A tryptophan, one of two on the same helix, marks the edge of a largely hydrophobic site on a DUF4294 domain-containing protein from Flavobacterium. The binder is a 67-residue minibinder that meets this target with its first and third helices. Every structure and binding effect here is computed, and none is measured.

Target: MEKGESFFIATQILVKLIHRQTGITTFKLIKDLKSGWKAWWSNNAASLYDIDLKAEYDPFKELDDFYIEGMLVKAFREGKLQRQDPAKPIDLAELSATWKERLNKSRKAREEKAAKEKAALEENK

Starting binder: DPEDDLVALVAIAAAIVNARNKPSREERREAFRSARRLALDLVGDDDEDLVEFLDAARRWVFGDDDD

The two are predicted to dock like this:
């Protein structure tokens, strides 16, 4: 991982985890909260310009958030991190089933597209 | 190893959020010290971008005192 990527990735994960733990985006927290949060983001604004402060954590919608939730659950189970429950409860069985179905559909769609492209190439010979 | 790097960054970010959520400044200080140690153990102290991230995170965890 490139060093500059570590800072941006860690910060984007932090924004996601703030929403996971509070139910409130970093943007809303900055808007509604004490001057310390505003000062922090202002002092680092140039380094954080590309970070989406309005980003929400939703492992049912975002594949990246699904992976993050899996990493957290594993770390909590192994005792590597103090357990932190999300503000909006997550049913892990439902989460896993949802993504299993989506990934199966995506694989089938890629296979069908590849077959159609191969058949089209054969017609042009 | 890219997967281990991502797992480390997630763990570090989670530890920082935990530290910010502590109810007292003393508890925040102890928890942030632990989060920083975790980060340095997982990534090392020669990653300048991580060190910069931790410095910014420290300012967030403790915030500004009201002047």
């Amino acid at each position: 991982m490139e060093k500059g990527e570590s800072f941006f990735i860690a910060t984007q994960i932090l924004v996601k985890l703030i929403h996971r733990q509070t139910g409130i985006t970093t943007f809303k927290l900055i808007k509604d909260l004490k001057s310390g949060w505003k000062a922090w983001w202002s002092n680092n604004a140039a380094s954080l310009y590309d970070i989406d402060l309005k980003a929400e954590y939703d492992p049912f919608k975002e594949l990246d958030d699904f992976y993050i939730e899996g990493m957290l659950v594993k770390a909590f189970r192994e005792g590597k991190l103090q357990r932190q429950d999300p503000a909006k409860p997550i049913d892990l069985a439902e989460l896993s089933a949802t993504w299993k179905e989506r990934l199966n559909k995506s694989r089938k769609a890629r296979e069908e597209k590849a077959a159609k492209e191969k058949a089209a190439l054969e017609e042009n010979k | 190893d890219p997967e281990d790097d991502l797992v480390a960054l997630v763990a570090i970010a989670a530890a920082i959020v935990n530290a910010r959520n502590k109810p007292s400044r003393e508890e925040r200080r102890e928890a942030f010290r632990s989060a920083r140690r975790l980060a340095l153990d997982l990534v090392g102290d020669d990653d300048e971008d991580l060190v910069e991230f931790l410095d910014a995170a420290r300012r967030w965890v403790f915030g500004d005192d009201d002047d």

Binder Ala56, in helix 3, rests against target Trp40. Does the p.Ala56Gln variant retain less predicted affinity than the starting design? Yes, it retains less. No reliable pose emerges, but a polar amide may be a poor match for this aromatic surface.

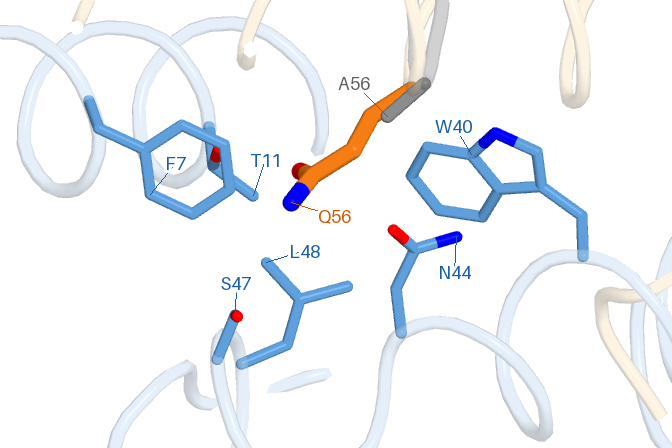
The p.Ala56Gln variant overlaid on the earlier pose near target Phe7 and Trp40, with the old side chain gray, the new one orange and target residues blue. Dashes in these pictures mark polar contacts in a single prediction; the description keeps to bonds found in a majority of the models.

Binder Ala14, in helix 1, makes a backbone hydrogen bond to target Gln84. Is p.Ala14Val harmful or helpful? Harmful, the prediction suggests. The complex cannot be placed with confidence; perhaps a branched side chain prevents the close approach that bond needs.

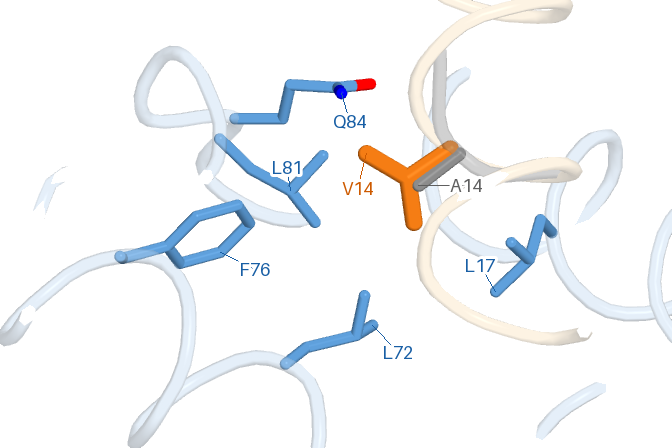
The p.Ala14Val variant overlaid on the earlier pose near target Leu17, Leu72 and Gln84.

Binder Asp47, in a loop, only grazes target Lys3 and Ser6. Should we worry about p.Asp47Phe? Yes, binding is predicted to worsen. With no trustworthy pose the cause is uncertain, though these polar neighbors offer an aromatic ring little shelter.

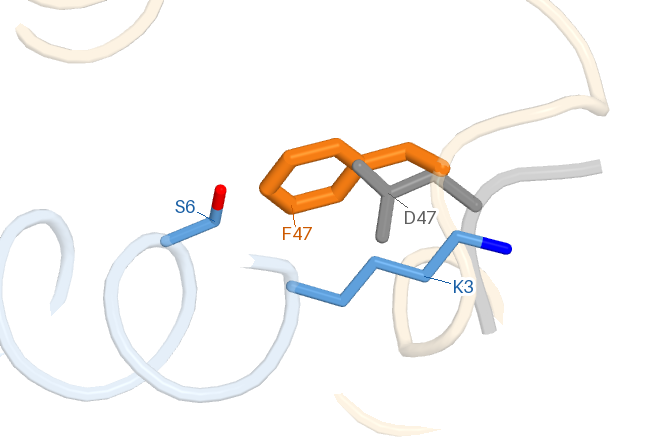
The p.Asp47Phe variant overlaid on the earlier pose near target Lys3 and Ser6.

Binder Val10, in helix 1, nestles among target Ile13, Ile68, Met71 and Leu72. Does predicted binding rise after p.Val10Ala? No, it falls, and the pose is unresolved. Removing two methyl groups probably leaves this hydrophobic pocket underfilled.

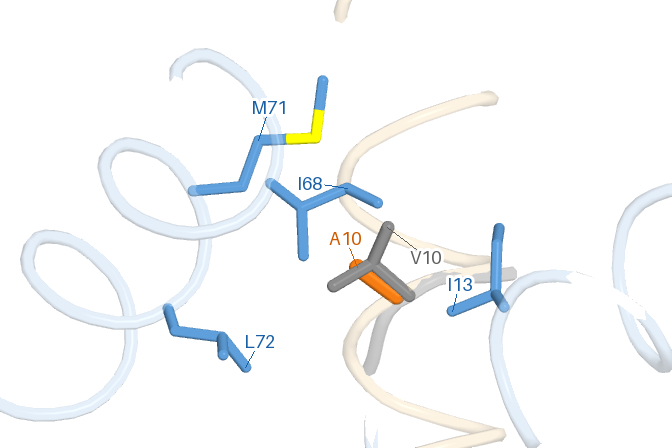
The p.Val10Ala variant overlaid on the earlier pose near target Ile13, Ile68, Met71 and Leu72.

Binder Val7, in helix 1, leans on target Met71. Does p.Val7Glu leave less predicted affinity than the starting design has? No, it holds far more, and this becomes the best design so far. Glu7 keeps the Met71 contact and adds a salt bridge to target Lys74. That pairing may help, but so may removing valine, whose branched side chain suits helices poorly.

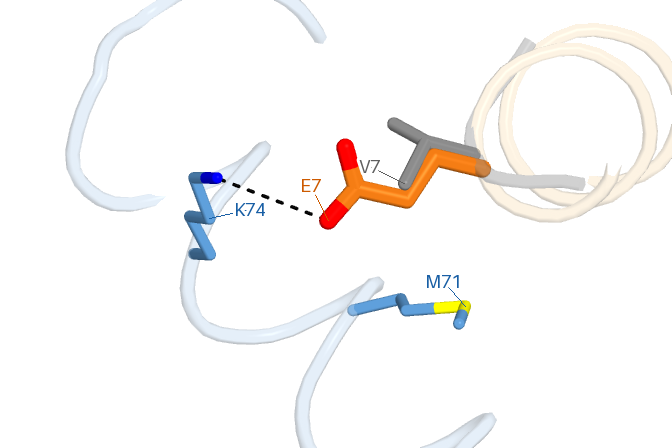
The p.Val7Glu edit beside target Met71 and Lys74.

Binder Ala13, in helix 1, lies against target Ile13 and Leu14. Is p.Ala13Val harmful or helpful? Very harmful, by the prediction. No dependable pose is found, which suggests that the helices meet too closely here for extra bulk.

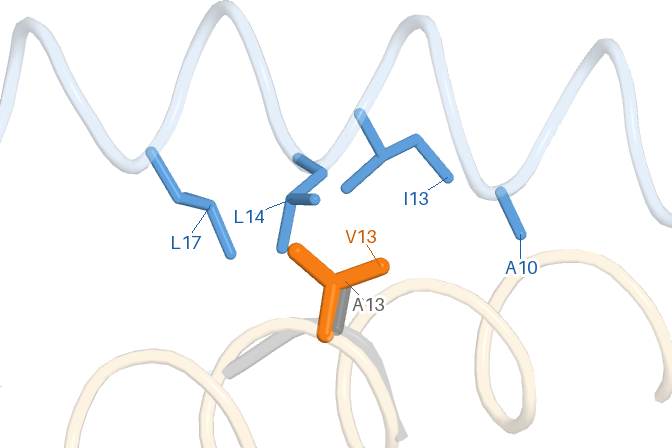
The p.Ala13Val variant overlaid on the earlier pose near target Ile13 and Leu14.

Binder Asp5, early in helix 1, has no lasting target contact in the best design so far. Is p.Asp5Lys cause for concern? No, it should enhance predicted binding, and it is carried forward alongside Glu7. Lys5 hydrogen-bonds to target Ser6, while binder Asp49 gains bonds to the backbone of target Glu5 and Ser6. Lysine's reach, and a positive charge on an acidic binder, may help settle this end of the interface.

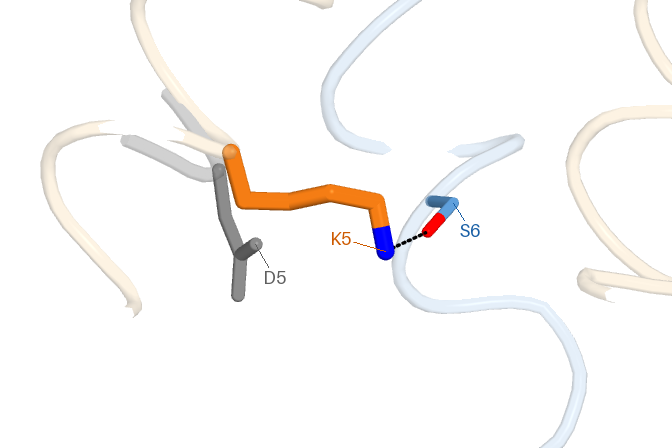
The p.Asp5Lys edit beside target Ser6.

Binder Asp49, in helix 3, now hydrogen-bonds to the target backbone from Gly4 through Phe7. Does predicted binding rise after p.Asp49Thr? No, it falls sharply. Thr49 touches only target Phe7, and all those bonds disappear. The carboxylate probably caps the exposed backbone NH groups where the target helix begins, a job threonine's single hydroxyl does not take over.

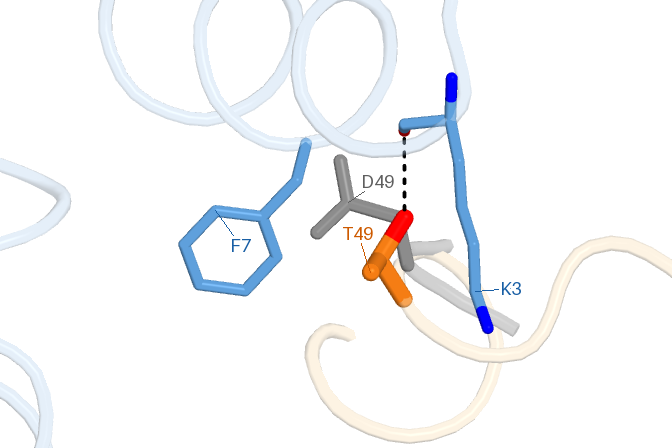
The p.Asp49Thr edit near target Lys3 and Phe7, with the earlier binder overlaid on the new pose.

With Lys5 and Glu7 in place, binder Ala14 still bonds through its backbone to target Gln84. Does p.Ala14Val on this background retain less predicted affinity than the best design so far? Yes, far less. Again no convincing pose appears, strengthening the inference that space here is tight.

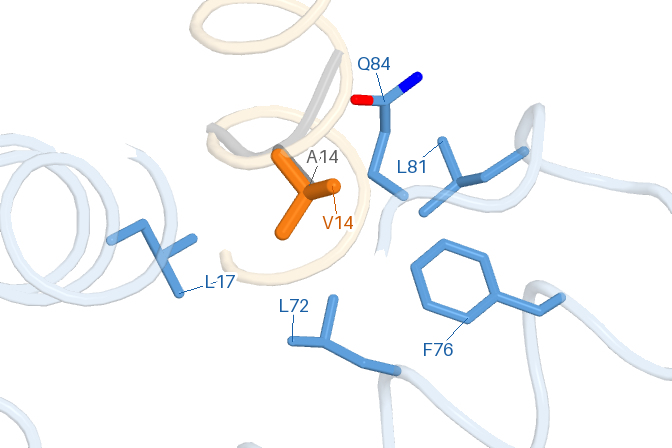
The p.Ala14Val edit near target Leu17, Leu72 and Gln84.

Binder Glu7 touches target Met71 and pairs with target Lys74. Is p.Glu7Ala harmful or helpful? Neither, the prediction suggests, so Glu7 stays. Ala7 keeps the Met71 contact without the salt bridge, and binder Phe53 regains a contact with target Leu14. The bridge therefore looks dispensable, at least with Lys5 present, and the earlier gain may owe more to losing valine.

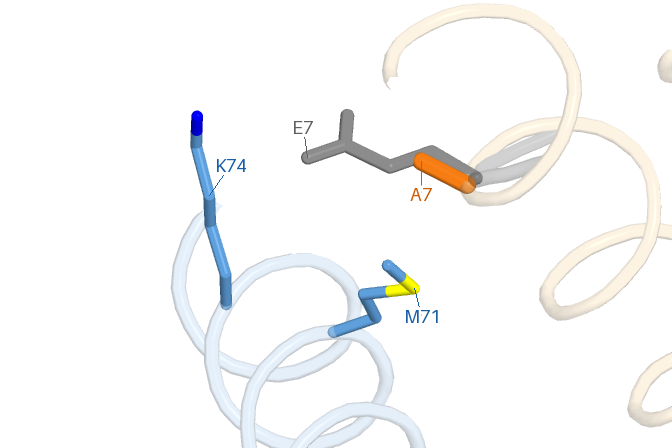
The p.Glu7Ala edit beside target Met71 and Lys74.

Binder Asn18, in helix 1, sits against target Gln84. Should p.Asn18Met worry us? Yes, binding is predicted to worsen greatly. The model offers no firm pose, but a longer, nonpolar side chain may suit this glutamine-bearing loop poorly.

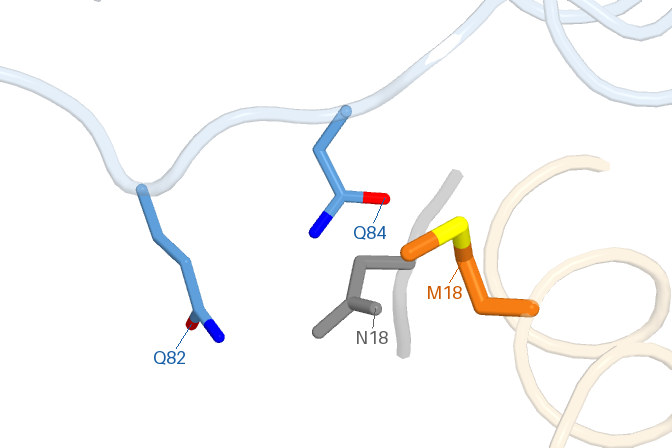
The p.Asn18Met edit near target Gln82 and Gln84.

Binder Ala13 remains in contact with target Ile13 and Leu14. Does predicted binding rise after p.Ala13Leu? No, it drops steeply. The binder adopts a different pose, with Leu13 against target Leu29 and Ile30. Like valine, leucine seems too large for the original slot, hydrophobic though that slot is.

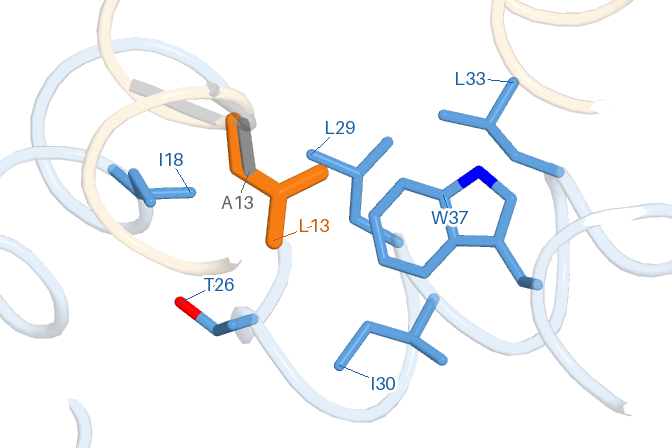
The p.Ala13Leu edit near target Leu29 and Ile30, with the earlier binder overlaid on the new pose.

In the best design so far, binder Ala56 touches target Phe7. Does the p.Ala56Leu variant retain less predicted affinity? No, it holds more, and Leu56 is carried forward. It contacts target Phe7, Thr11, Trp40, Asn44 and Leu48 and makes a backbone hydrogen bond to Trp40. Binder Arg59 gains a bond to target Asn44, although binder Ile16 and Val17 lose touch with target Leu14, and binder Asp47 with target Ser6. Leucine likely fills a hollow that alanine leaves open; glutamine's result on the starting design suggests that the added bulk needs to be nonpolar.

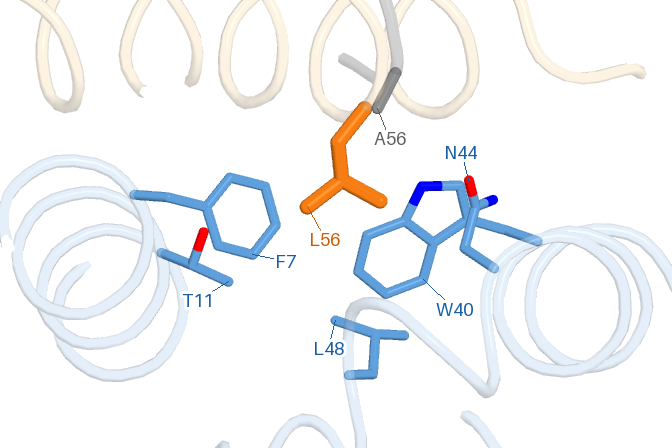
The p.Ala56Leu edit among target Phe7, Thr11, Trp40, Asn44 and Leu48.

Binder Ala11, in helix 1, just brushes target Leu81. Is p.Ala11Leu harmful or helpful? Neither, as modelled, and the edit is set aside. Leu11 does settle against Leu81, but that contact may be too peripheral to matter.

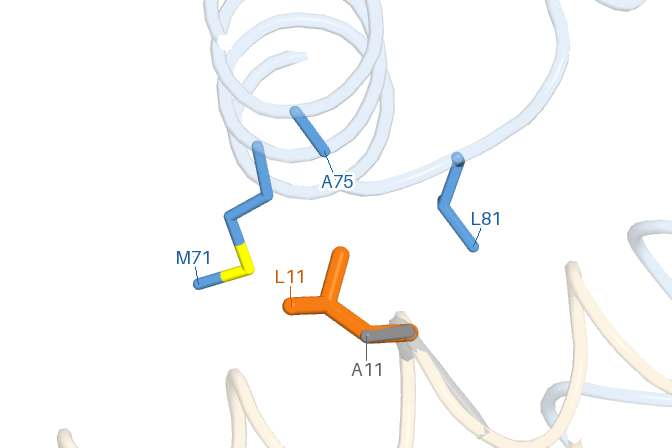
The p.Ala11Leu edit near target Met71, Ala75 and Leu81.

Binder Glu52, in helix 3, lies along target Phe7. Is there reason to fear p.Glu52Arg? No, it seems to leave predicted binding alone, and Glu52 stays. Arg52 also lies along Phe7, so the contact probably uses the carbon stem of either side chain, whatever its charge.

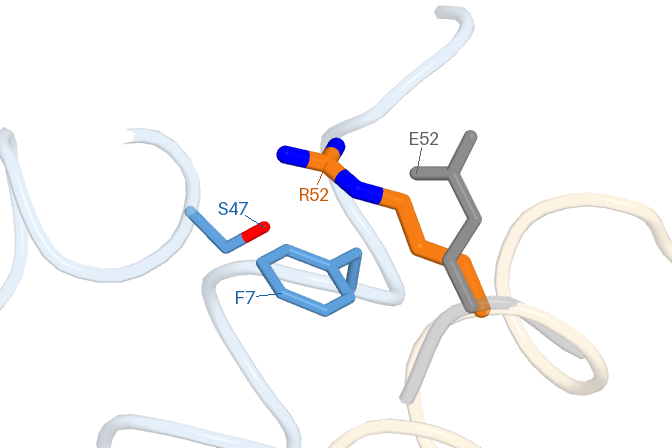
The p.Glu52Arg edit beside target Phe7 and Ser47.

Binder Asp64, in the loop after helix 3, scarcely reaches target Gly36. Does predicted binding rise after p.Asp64His? No, it stays about flat, and the edit is not kept. His64 finds no consistent partner, as fits a position largely outside the interface.

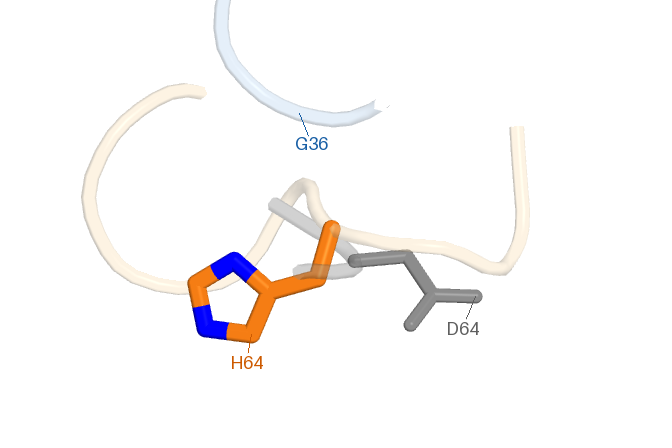
The p.Asp64His edit near target Gly36.

The best design overall is p.Asp5Lys + p.Val7Glu + p.Ala56Leu, with a confidently modelled interface and far better predicted binding than the start.

Final binder: DPEDKLEALVAIAAAIVNARNKPSREERREAFRSARRLALDLVGDDDEDLVEFLDLARRWVFGDDDD

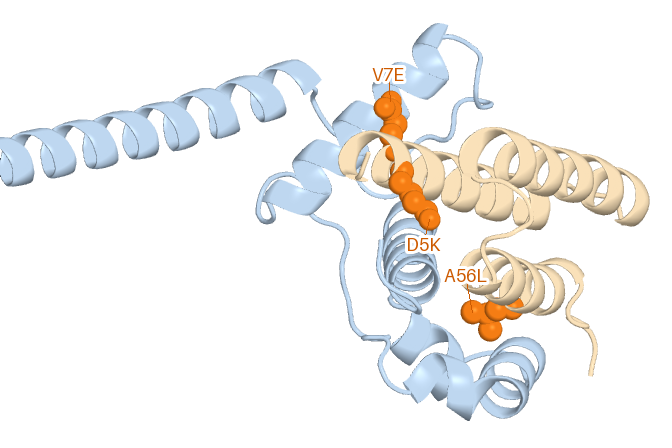
The final complex, with the target pale blue, the binder pale orange and the changed side chains as orange spheres.

The predictions favor a hydrophobic core fitted closely to the space available. Binder position 10 needs valine's bulk for the pocket around target Ile68 and Leu72, and position 56 favors leucine between target Phe7 and Trp40. Binder Phe53 and Trp60, never edited, cover neighboring hydrophobic surface. Positions 13 and 14 favor alanine.

Around that core, the predictions favor Asp49 at the start of the target's first helix, Asn18 by its glutamine-bearing loop and Lys5 near target Ser6. Binder position 7 accepts glutamate or alanine, while 11, 52 and 64 tolerate the edits tried. The choices to avoid are valine at 7, alanine at 10, larger side chains at 13 or 14, methionine at 18, phenylalanine at 47, threonine at 49 and glutamine at 56.